Edits to a minibinder against a ParB/Sulfiredoxin domain-containing protein

The target was a ParB/Sulfiredoxin domain-containing protein from Actinomycetota.

Target sequence: MAVKWLDDPEDHDYDAAADYLSMLAEEATVTATVNALKSAKPVYREAKDILRAARLALLPPDNPHVRSDVNKIGHGKKLSPILLVRGTPADALQIADGYHRVCASYLTDEDTAIPCRLVSWVPKA

Starting binder sequence: MSFEEQAREYYRLFSRRLPEFFRHNGLGFEEFREVVREFVEHMRPAFREARKKEPNEGGVEQLLLRLLLEYREEVAREAQ

Computed backbone of the complex, before any changes:
């Protein structure tokens, strides 16, 4: 079964990204970075590359959030594109929204090209 | 102090509770999920004040998992 993707993230996806990034950076930086995500053009990455860059494990299908996304895929529902924030070479890629969707996509078809919005942190000048 | 800095300190406090997690390739998911839940409860008041909503357990899980994996690498390096 092929994984289906929405053309654009939804508003709640950006809110979720802001929530996650707020655990890593101050409000001004988070707001600027999320605004950059809203303006970013799509890029495509494979799940294995995203997980490796993020230094994150593939979560198993018995993880409740992964299972929920696998069920959505199985019912033919579209997933939101992944929101990514690139750090310096010393820092891991941040999956600001969609880690479980990346895992679910991998478990369905490890070679699928995943639509992403990818920006760098927007630092204060 | 940033949430990440607080998470790293909190993780160090809990690392002694997960010795099997550090010694095995598999994640001790039940123990790890307990740490995730405890951290969410610890941070809930600050998160509600800052974001006016409940913390996302999945995001906390993601952050702590990466920090745990980084900690395993650090411990392994220092043991050589």
């Amino acid at each position: 079964m092929a994984v289906k993707w929405l053309d654009d993230p939804e508003d709640h996806d950006y809110d979720a990204a802001a929530d996650y990034l707020s655990m890593l950076a101050e409000e001004a930086t988070v707001t600027a970075t999320v605004n950059a995500l809203k303006s970013a053009k799509p890029v495509y990455r494979e799940a294995k590359d995203i997980l490796r860059a993020a230094r994150l494990a593939l979560l198993p299908p018995d993880n409740p959030h992964v299972r929920s996304d696998v069920n959505k895929i199985g019912h033919g529902k579209k997933l939101s594109p992944i929101l990514l924030v690139r750090g310096t070479p010393a820092d891991a890629l941040q999956i600001a929204d969609g880690y479980h969707r990346v895992c679910a996509s991998y478990l369905t078809d490890e070679d699928t090209a995943i639509p992403c919005r990818l920006v760098s942190w927007v630092p204060k000048a | 102090m940033s949430f990440e800095e607080q998470a790293r300190e909190y993780y160090r406090l809990f690392s002694r509770r997960l010795p099997e997690f550090f010694r095995h390739n598999g994640l001790g998911f039940e123990e790890f999920r307990e740490v995730v839940r405890e951290f969410v409860e610890h941070m809930r008041p600050a998160f509600r004040e800052a974001r006016k909503k409940e913390p996302n357990e999945g995001g906390v899980e993601q952050l702590l998992l990466r920090l745990l994996l980084e900690y395993r690498e650090e411990v392994a390096r220092e043991a050589q």

All structures and binding outcomes here were predicted by computation, and none was measured.

Variant 1 made V60I/L65M in the binder's third helix, where V60 rested on target M23 and L65 on target L56 and Y99. The predicted association was favored over that of the starting design, and both edits were kept. I60 stayed on M23, while M65 lay against target L56 and A57. Binder F29, F47 and L63 gained contacts with target L59, M23 and L24, respectively, as packing on target S22 and D19 was lost. Broader hydrophobic contact may explain the gain, though neither edit was tested alone.

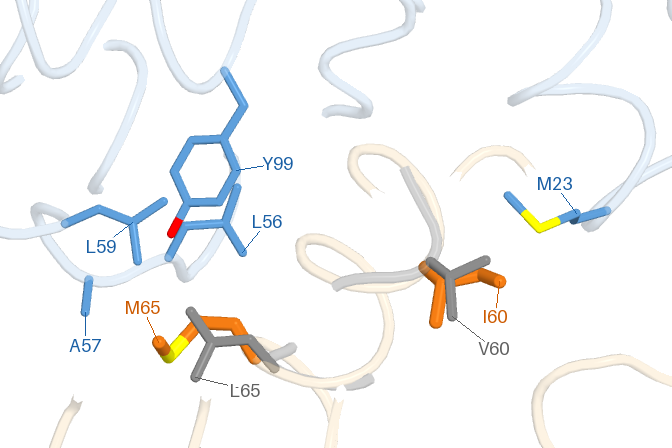
V60I/L65M near target M23, L56, A57, L59 and Y99, with old side chains in gray, new ones in orange and target residues in blue. Dashes in these pictures mark polar contacts in a single prediction; the description keeps to bonds found in a majority of the models.

Variant 2 made L69D in helix 3, replacing a leucine that lay against target L56 and A57. The change was predicted to hurt binding severely and was dropped. No reliable complex emerged. Burying a carboxylate against these nonpolar residues would probably cost it its water with little in return.

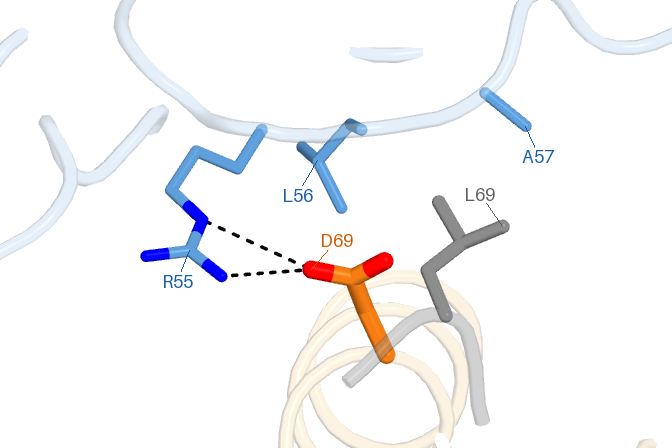
L69D beside target R55, L56 and A57.

Variant 3 made E61Y/Q62W in helix 3. E61 had hydrogen-bonded to target N63 and H100. Q62 had sat among target Y20, L56, I95 and Y99, hydrogen-bonding to Y20 and the I95 backbone. This variant was predicted to bind far less tightly than the best design so far and was set aside. The binder could not be placed with confidence. The aromatic rings may have disrupted both sets of polar contacts, but their effects could not be separated.

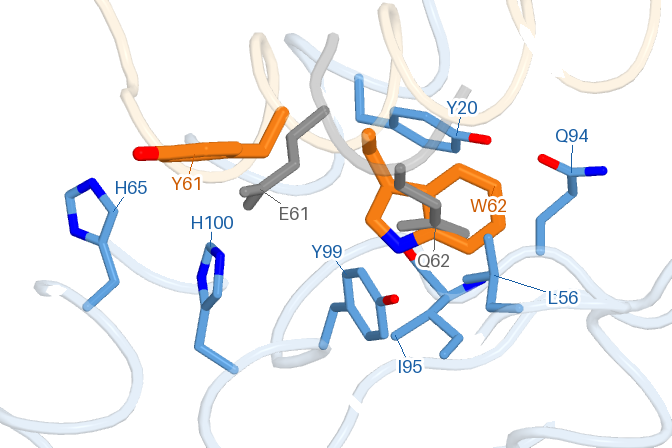
E61Y/Q62W among target Y20, L56, H65, I95, Y99 and H100.

Variant 4 made E61R, changing only the glutamate that bonded to target N63 and H100. The modelled association was strongly disfavored relative to the best design so far, so E61 stayed. No dependable binding mode was found. Arginine is longer, oppositely charged and a hydrogen-bond donor, so it likely could not serve partners suited to an acceptor.

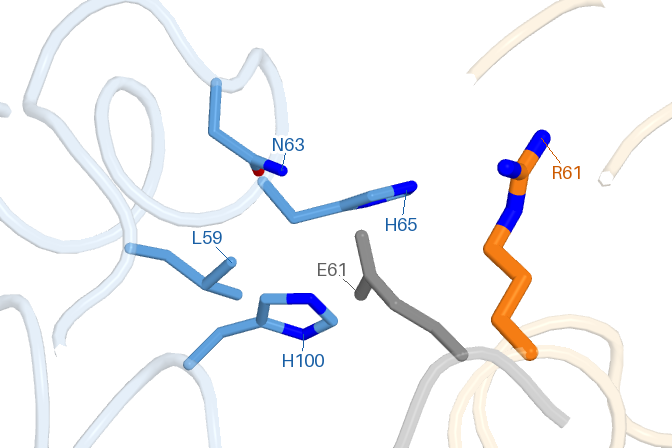
E61R near target L59, N63, H65 and H100.

Variant 5 made R33Y/R66L. R33, in helix 2, had touched target P64. R66, in helix 3, had hydrogen-bonded to target Q94 and the backbones of A54 and L93 while lying along L56 and A92. The pair hurt predicted binding badly and was discarded. The binder's position became uncertain. Leucine cannot make those side-chain hydrogen bonds, a plausible cause, although R33Y may have contributed.

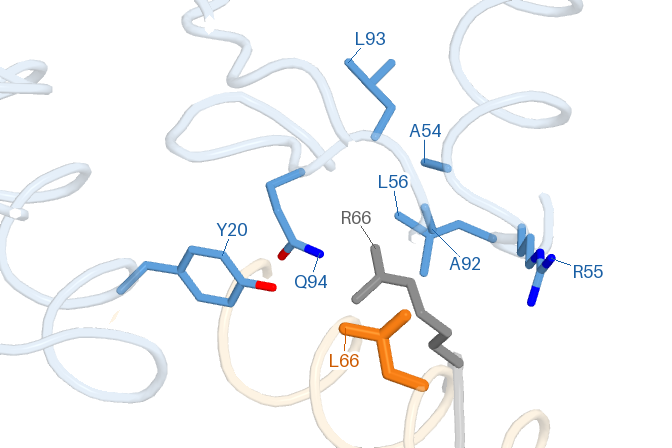
R66L with target A54, L56, A92, L93 and Q94.

Variant 6 made Q62F, at the glutamine that bonded to target Y20 and the I95 backbone. It was computed to bind far less tightly than the best design so far and was not kept. No trustworthy complex resulted. Despite the largely hydrophobic surroundings, the site appeared to need glutamine's amide, its slimmer shape, or both.

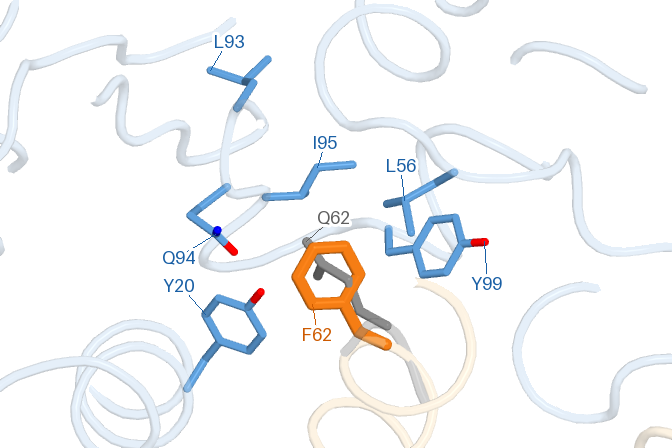
Q62F laid onto the earlier design's pose, among target Y20, L56, I95 and Y99.

Variant 7 made R51K/R66K. R51, in helix 2, had hydrogen-bonded to target S22, and R66 to target A54, L93 and Q94. The predicted association was on par with the best design so far, and both arginines stayed. K51 held the S22 bond and added a salt bridge to target D19. K66 preserved the backbone bonds and the packing on target L56 but lost Q94 and A92. With other contacts also shifting, gains and losses may have balanced.

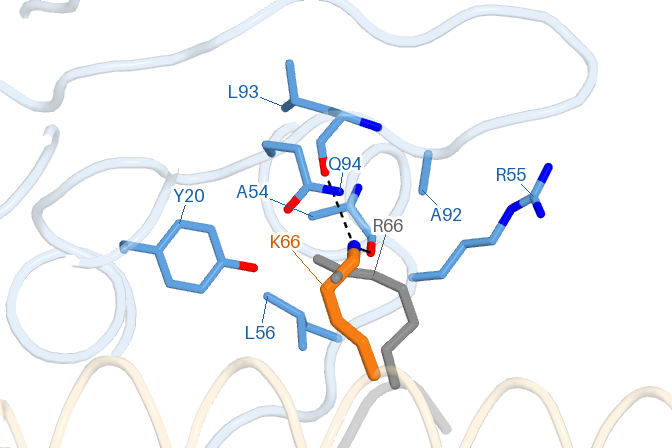
R66K beside target A54, L56, A92, L93 and Q94.

Variant 8 made H24D/H42L, in helices 1 and 2, where neither histidine had a persistent target contact. The change helped predicted binding, and both edits were carried forward. The new residues did not engage the target either, but binder F3 now touched target S22, and binder E4 reached target L24 and A25. An indirect effect on how the helices sat was possible, though contacts at the edited positions offered no explanation.

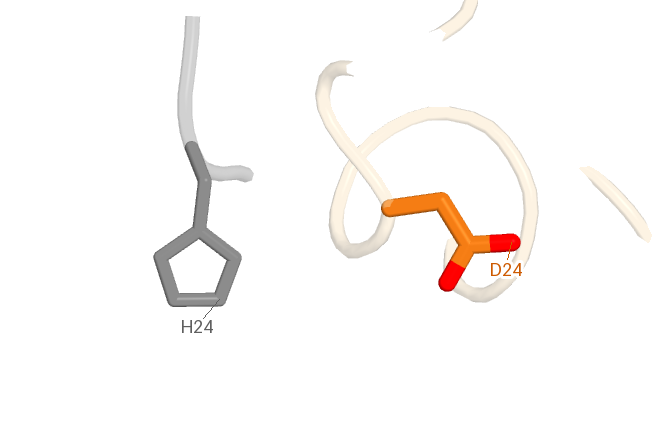
H24D, with the old binder laid onto the new pose and no target residue close enough to draw.

Variant 9 made A50G in helix 2, at an alanine with no lasting target contact. It was expected to bind less tightly than the best design so far, so A50 was retained. G50 also made no regular contact, and binder F3 and E4 lost their packing on target S22, L24 and A25. Glycine favors helices less than alanine does and may have loosened the fold.

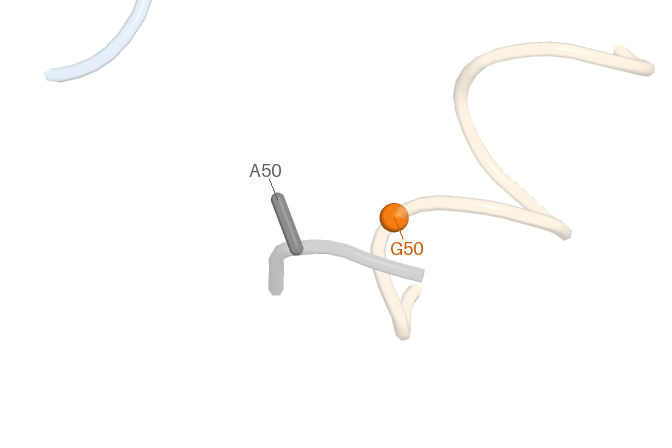
A50G, with no target residue near enough to be shown.

Variant 10 made F3L in helix 1, where the phenylalanine had rested on target S22 and M23. The computed association was favored over the best design so far, and L3 was adopted. It touched only S22, and a backbone-to-backbone hydrogen bond appeared between binder E4 and target S22, while binder R51 stopped packing there. The smaller side chain perhaps let the start of the helix settle closer.

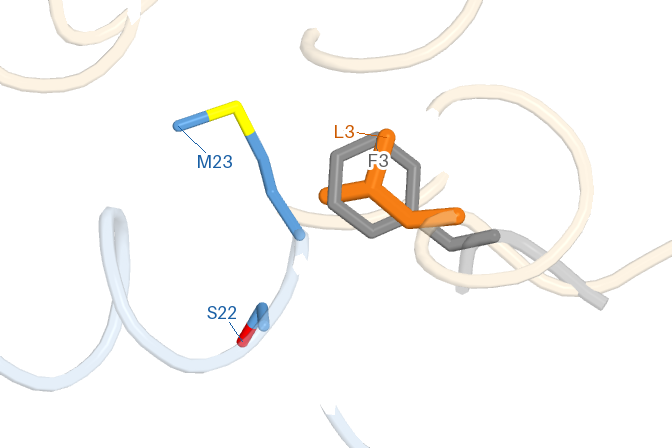
F3L next to target S22 and M23.

Variant 11 made A50I/R51T in helix 2. A50 had no regular target partner, whereas R51 lay against target A18 and D19 and formed a salt bridge with D19. The change was predicted to hurt binding greatly and was dropped. The complex had no well-defined arrangement. Losing the charge pair could account for this, as could placing adjacent beta-branched residues in a helix.

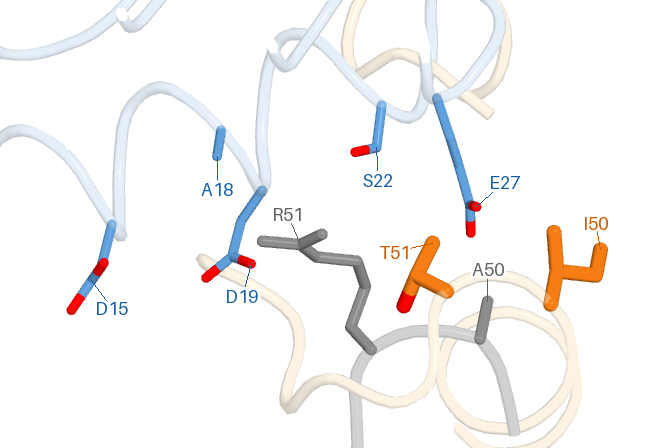
A50I/R51T laid onto the earlier design's pose, near target A18, D19 and S22.

Variant 12 made M65E in helix 3, where methionine covered target L56 and A57. It was modelled as binding far less tightly than the best design so far, and M65 stayed. No convincing placement was obtained. Leucine and methionine had both fitted here, suggesting that the trouble was a charge against a hydrophobic patch.

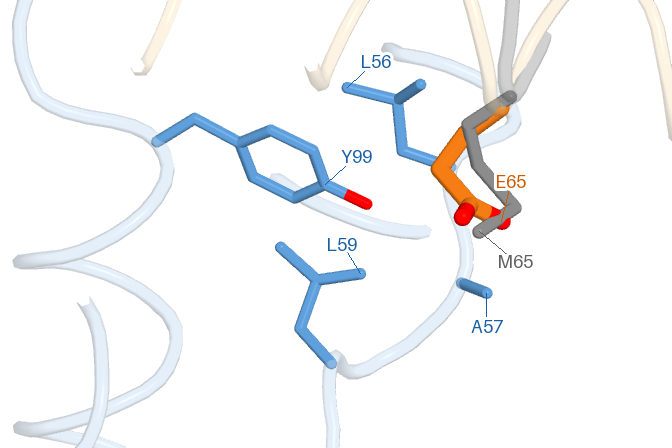
M65E near target L56, A57, L59 and Y99.

Variant 13 made L69A, at the leucine that also contacted target L56 and A57. The predicted association was heavily disfavored relative to the best design so far, and the edit was discarded. The binder found no reliable position. Since alanine is uncharged and suits a helix, the result suggested that this site needed nonpolar bulk.

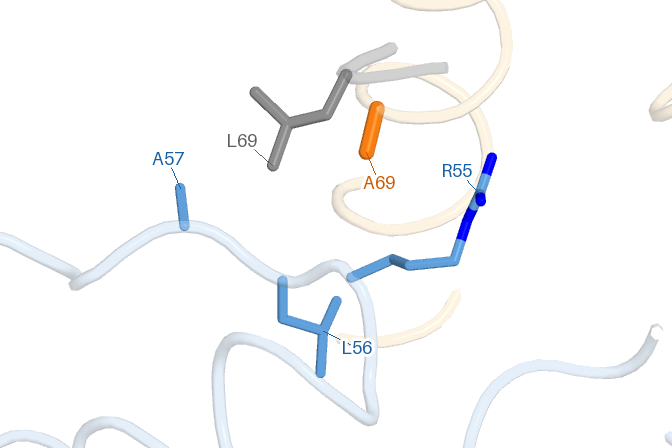
L69A facing target R55, L56 and A57.

Variant 14 made Q62Y, replacing the amide that bonded to target Y20 and the I95 backbone. The change sharply hurt computed binding and was not kept. The structure was too uncertain to assign contacts. Tyrosine can hydrogen-bond, but its hydroxyl sits beyond a rigid ring and probably could not reproduce glutamine's geometry.

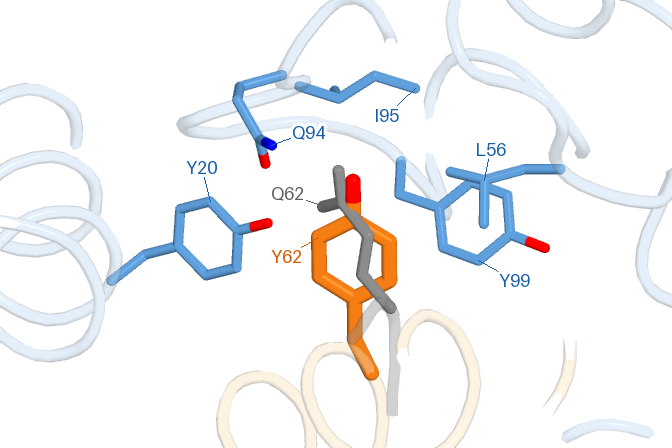
Q62Y among target Y20, L56, Q94, I95 and Y99.

Variant 15 made K53Y/E57H. K53, in the loop before helix 3, had packed against target D19 in a salt bridge, and E57, in helix 3, only grazed target H65. This variant was predicted to bind much less tightly than the best design so far and was set aside. No clear binding mode remained. Loss of the salt bridge was a likely contributor, but neither edit was isolated.

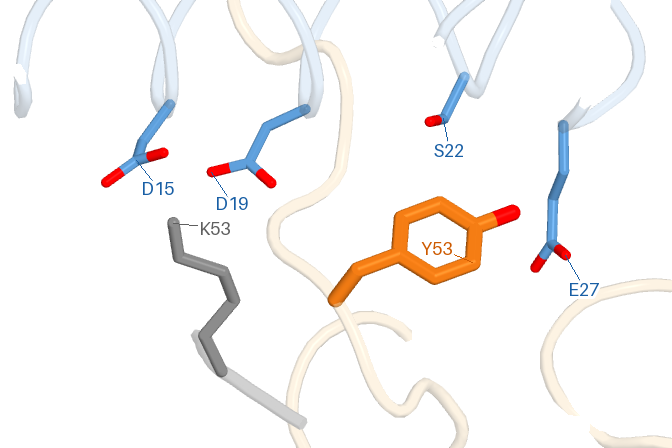
K53Y laid onto the earlier design's pose, near target D15, D19, S22 and E27.

Variant 16 made L3Y/F29L. L3 had touched target S22, and F29, in helix 2, had covered target L59 and P60. The modelled association was strongly disfavored relative to the best design so far, and neither edit was kept. Y3 reached S22 and M23, while L29 held only P60. Binder E4 lost its backbone bond to S22, and binder F47 and K53 lost packing on target M23 and D19, respectively. A ring at position 3 may have displaced helix 1, or the smaller L29 may have left L59 uncovered.

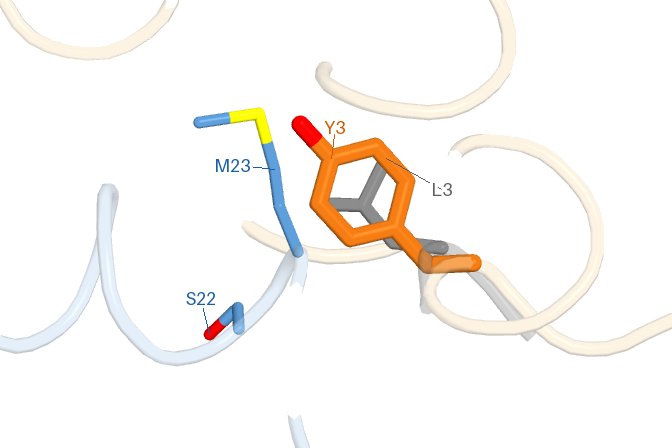
L3Y next to target S22 and M23.

Variant 17 made L69F, at the helix 3 leucine lying on target L56 and A57. The change helped predicted binding and was carried forward. F69 kept both contacts and added target R55, and binder F29 reached target A57, although the backbone bond from binder E4 to target S22 disappeared. The broader ring likely covered this patch more fully, consistent with the losses predicted for alanine and aspartate.

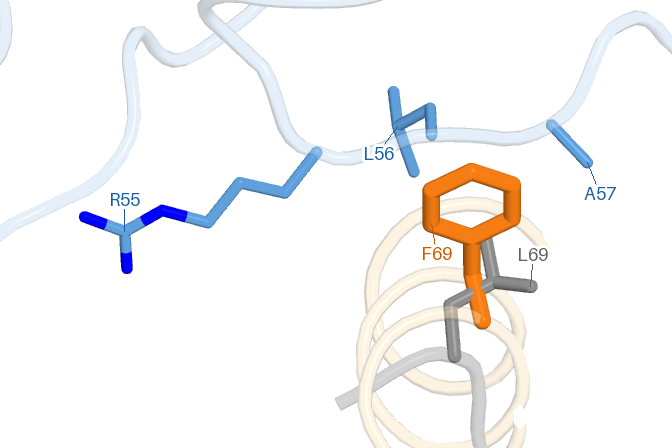
L69F against target R55, L56 and A57.

Variant 18 made E57S/F69Y in helix 3. E57 had brushed target H65, and F69 had spanned target R55, L56 and A57. The variant was expected to bind far less tightly than the best design so far and was dropped. S57 remained in marginal contact with H65, while Y69 lost A57. Binder L3, F29 and R33 lost target M23, A57 and P64, respectively, though binder R66 gained target R55. The hydroxyl may have suited the nonpolar patch poorly, but an effect of E57S could not be excluded.

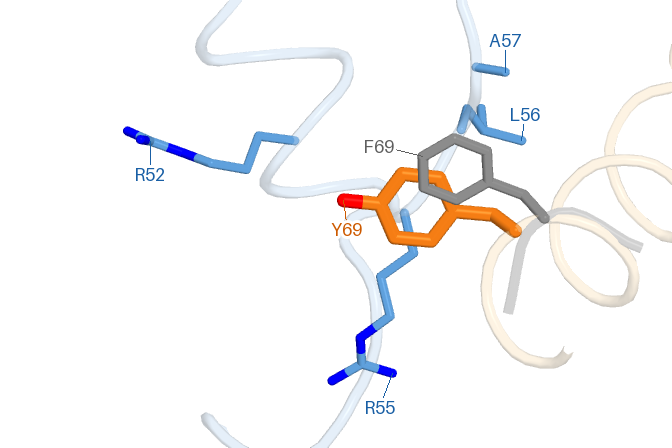
F69Y with target R52, R55, L56 and A57.

Variant 19 made R51K, at the arginine that lay on target A18 and formed a salt bridge with D19. The computed association was strongly disfavored relative to the best design so far, so R51 stayed. K51 paired with target D19 and E27 and hydrogen-bonded to S22. Binder E4 regained its backbone bond to S22, while binder L3 lost target M23 and F29 lost target A57. These contacts did not explain so large a drop. The same edit had been tolerated alongside R66K in variant 7, so its effect probably depended on the rest of the sequence.

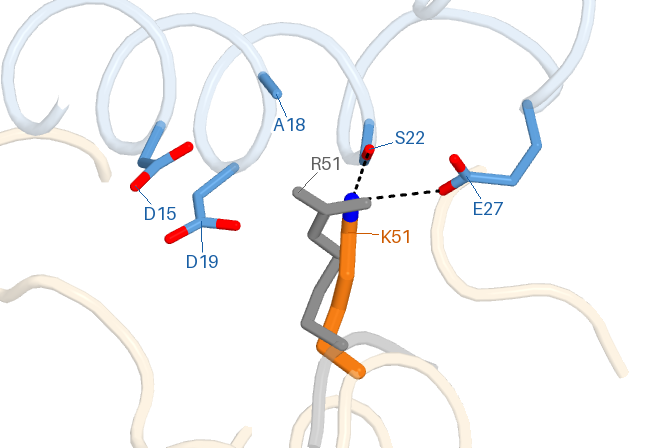
R51K near target A18, D19, S22 and E27.

The best design overall was variant 17, carrying F3L/H24D/H42L/V60I/L65M/L69F. It was predicted to bind far better than the starting design, with a confidently modelled interface.

Final binder sequence: MSLEEQAREYYRLFSRRLPEFFRDNGLGFEEFREVVREFVELMRPAFREARKKEPNEGGIEQLLMRLLFEYREEVAREAQ

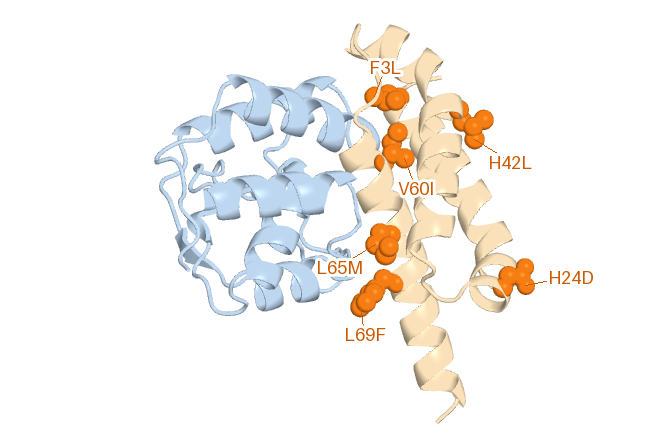
The whole final complex, with the target in pale blue, the binder in pale orange and side chains that differ from the start as orange spheres.

Against this target, the predictions favored an interface carried by binder helix 3, with a specific polar group at each of its hydrogen-bonding sites. These were an acidic E61 for target N63 and H100, the Q62 amide for target Y20 and the I95 backbone, and a long, basic donor at position 66 for the target backbone at A54. Beside them, sizeable nonpolar side chains were favored, with M65 and F69 over target L56 and A57, and I60 on target M23. Around that helix, the preferred design had leucine at position 3 against target S22 and M23, F29 on target L59 and P60, and positive R51 and K53 at target D19.

The predictions disfavored aromatic rings at binder position 62, charge reversal at 61, acids at 65 or 69, alanine at 69, glycine at 50 and, in the final sequence, lysine at 51. Paired edits also argued, less directly, against tyrosine at 69 and against removing the positive charge at 51, 53 or 66.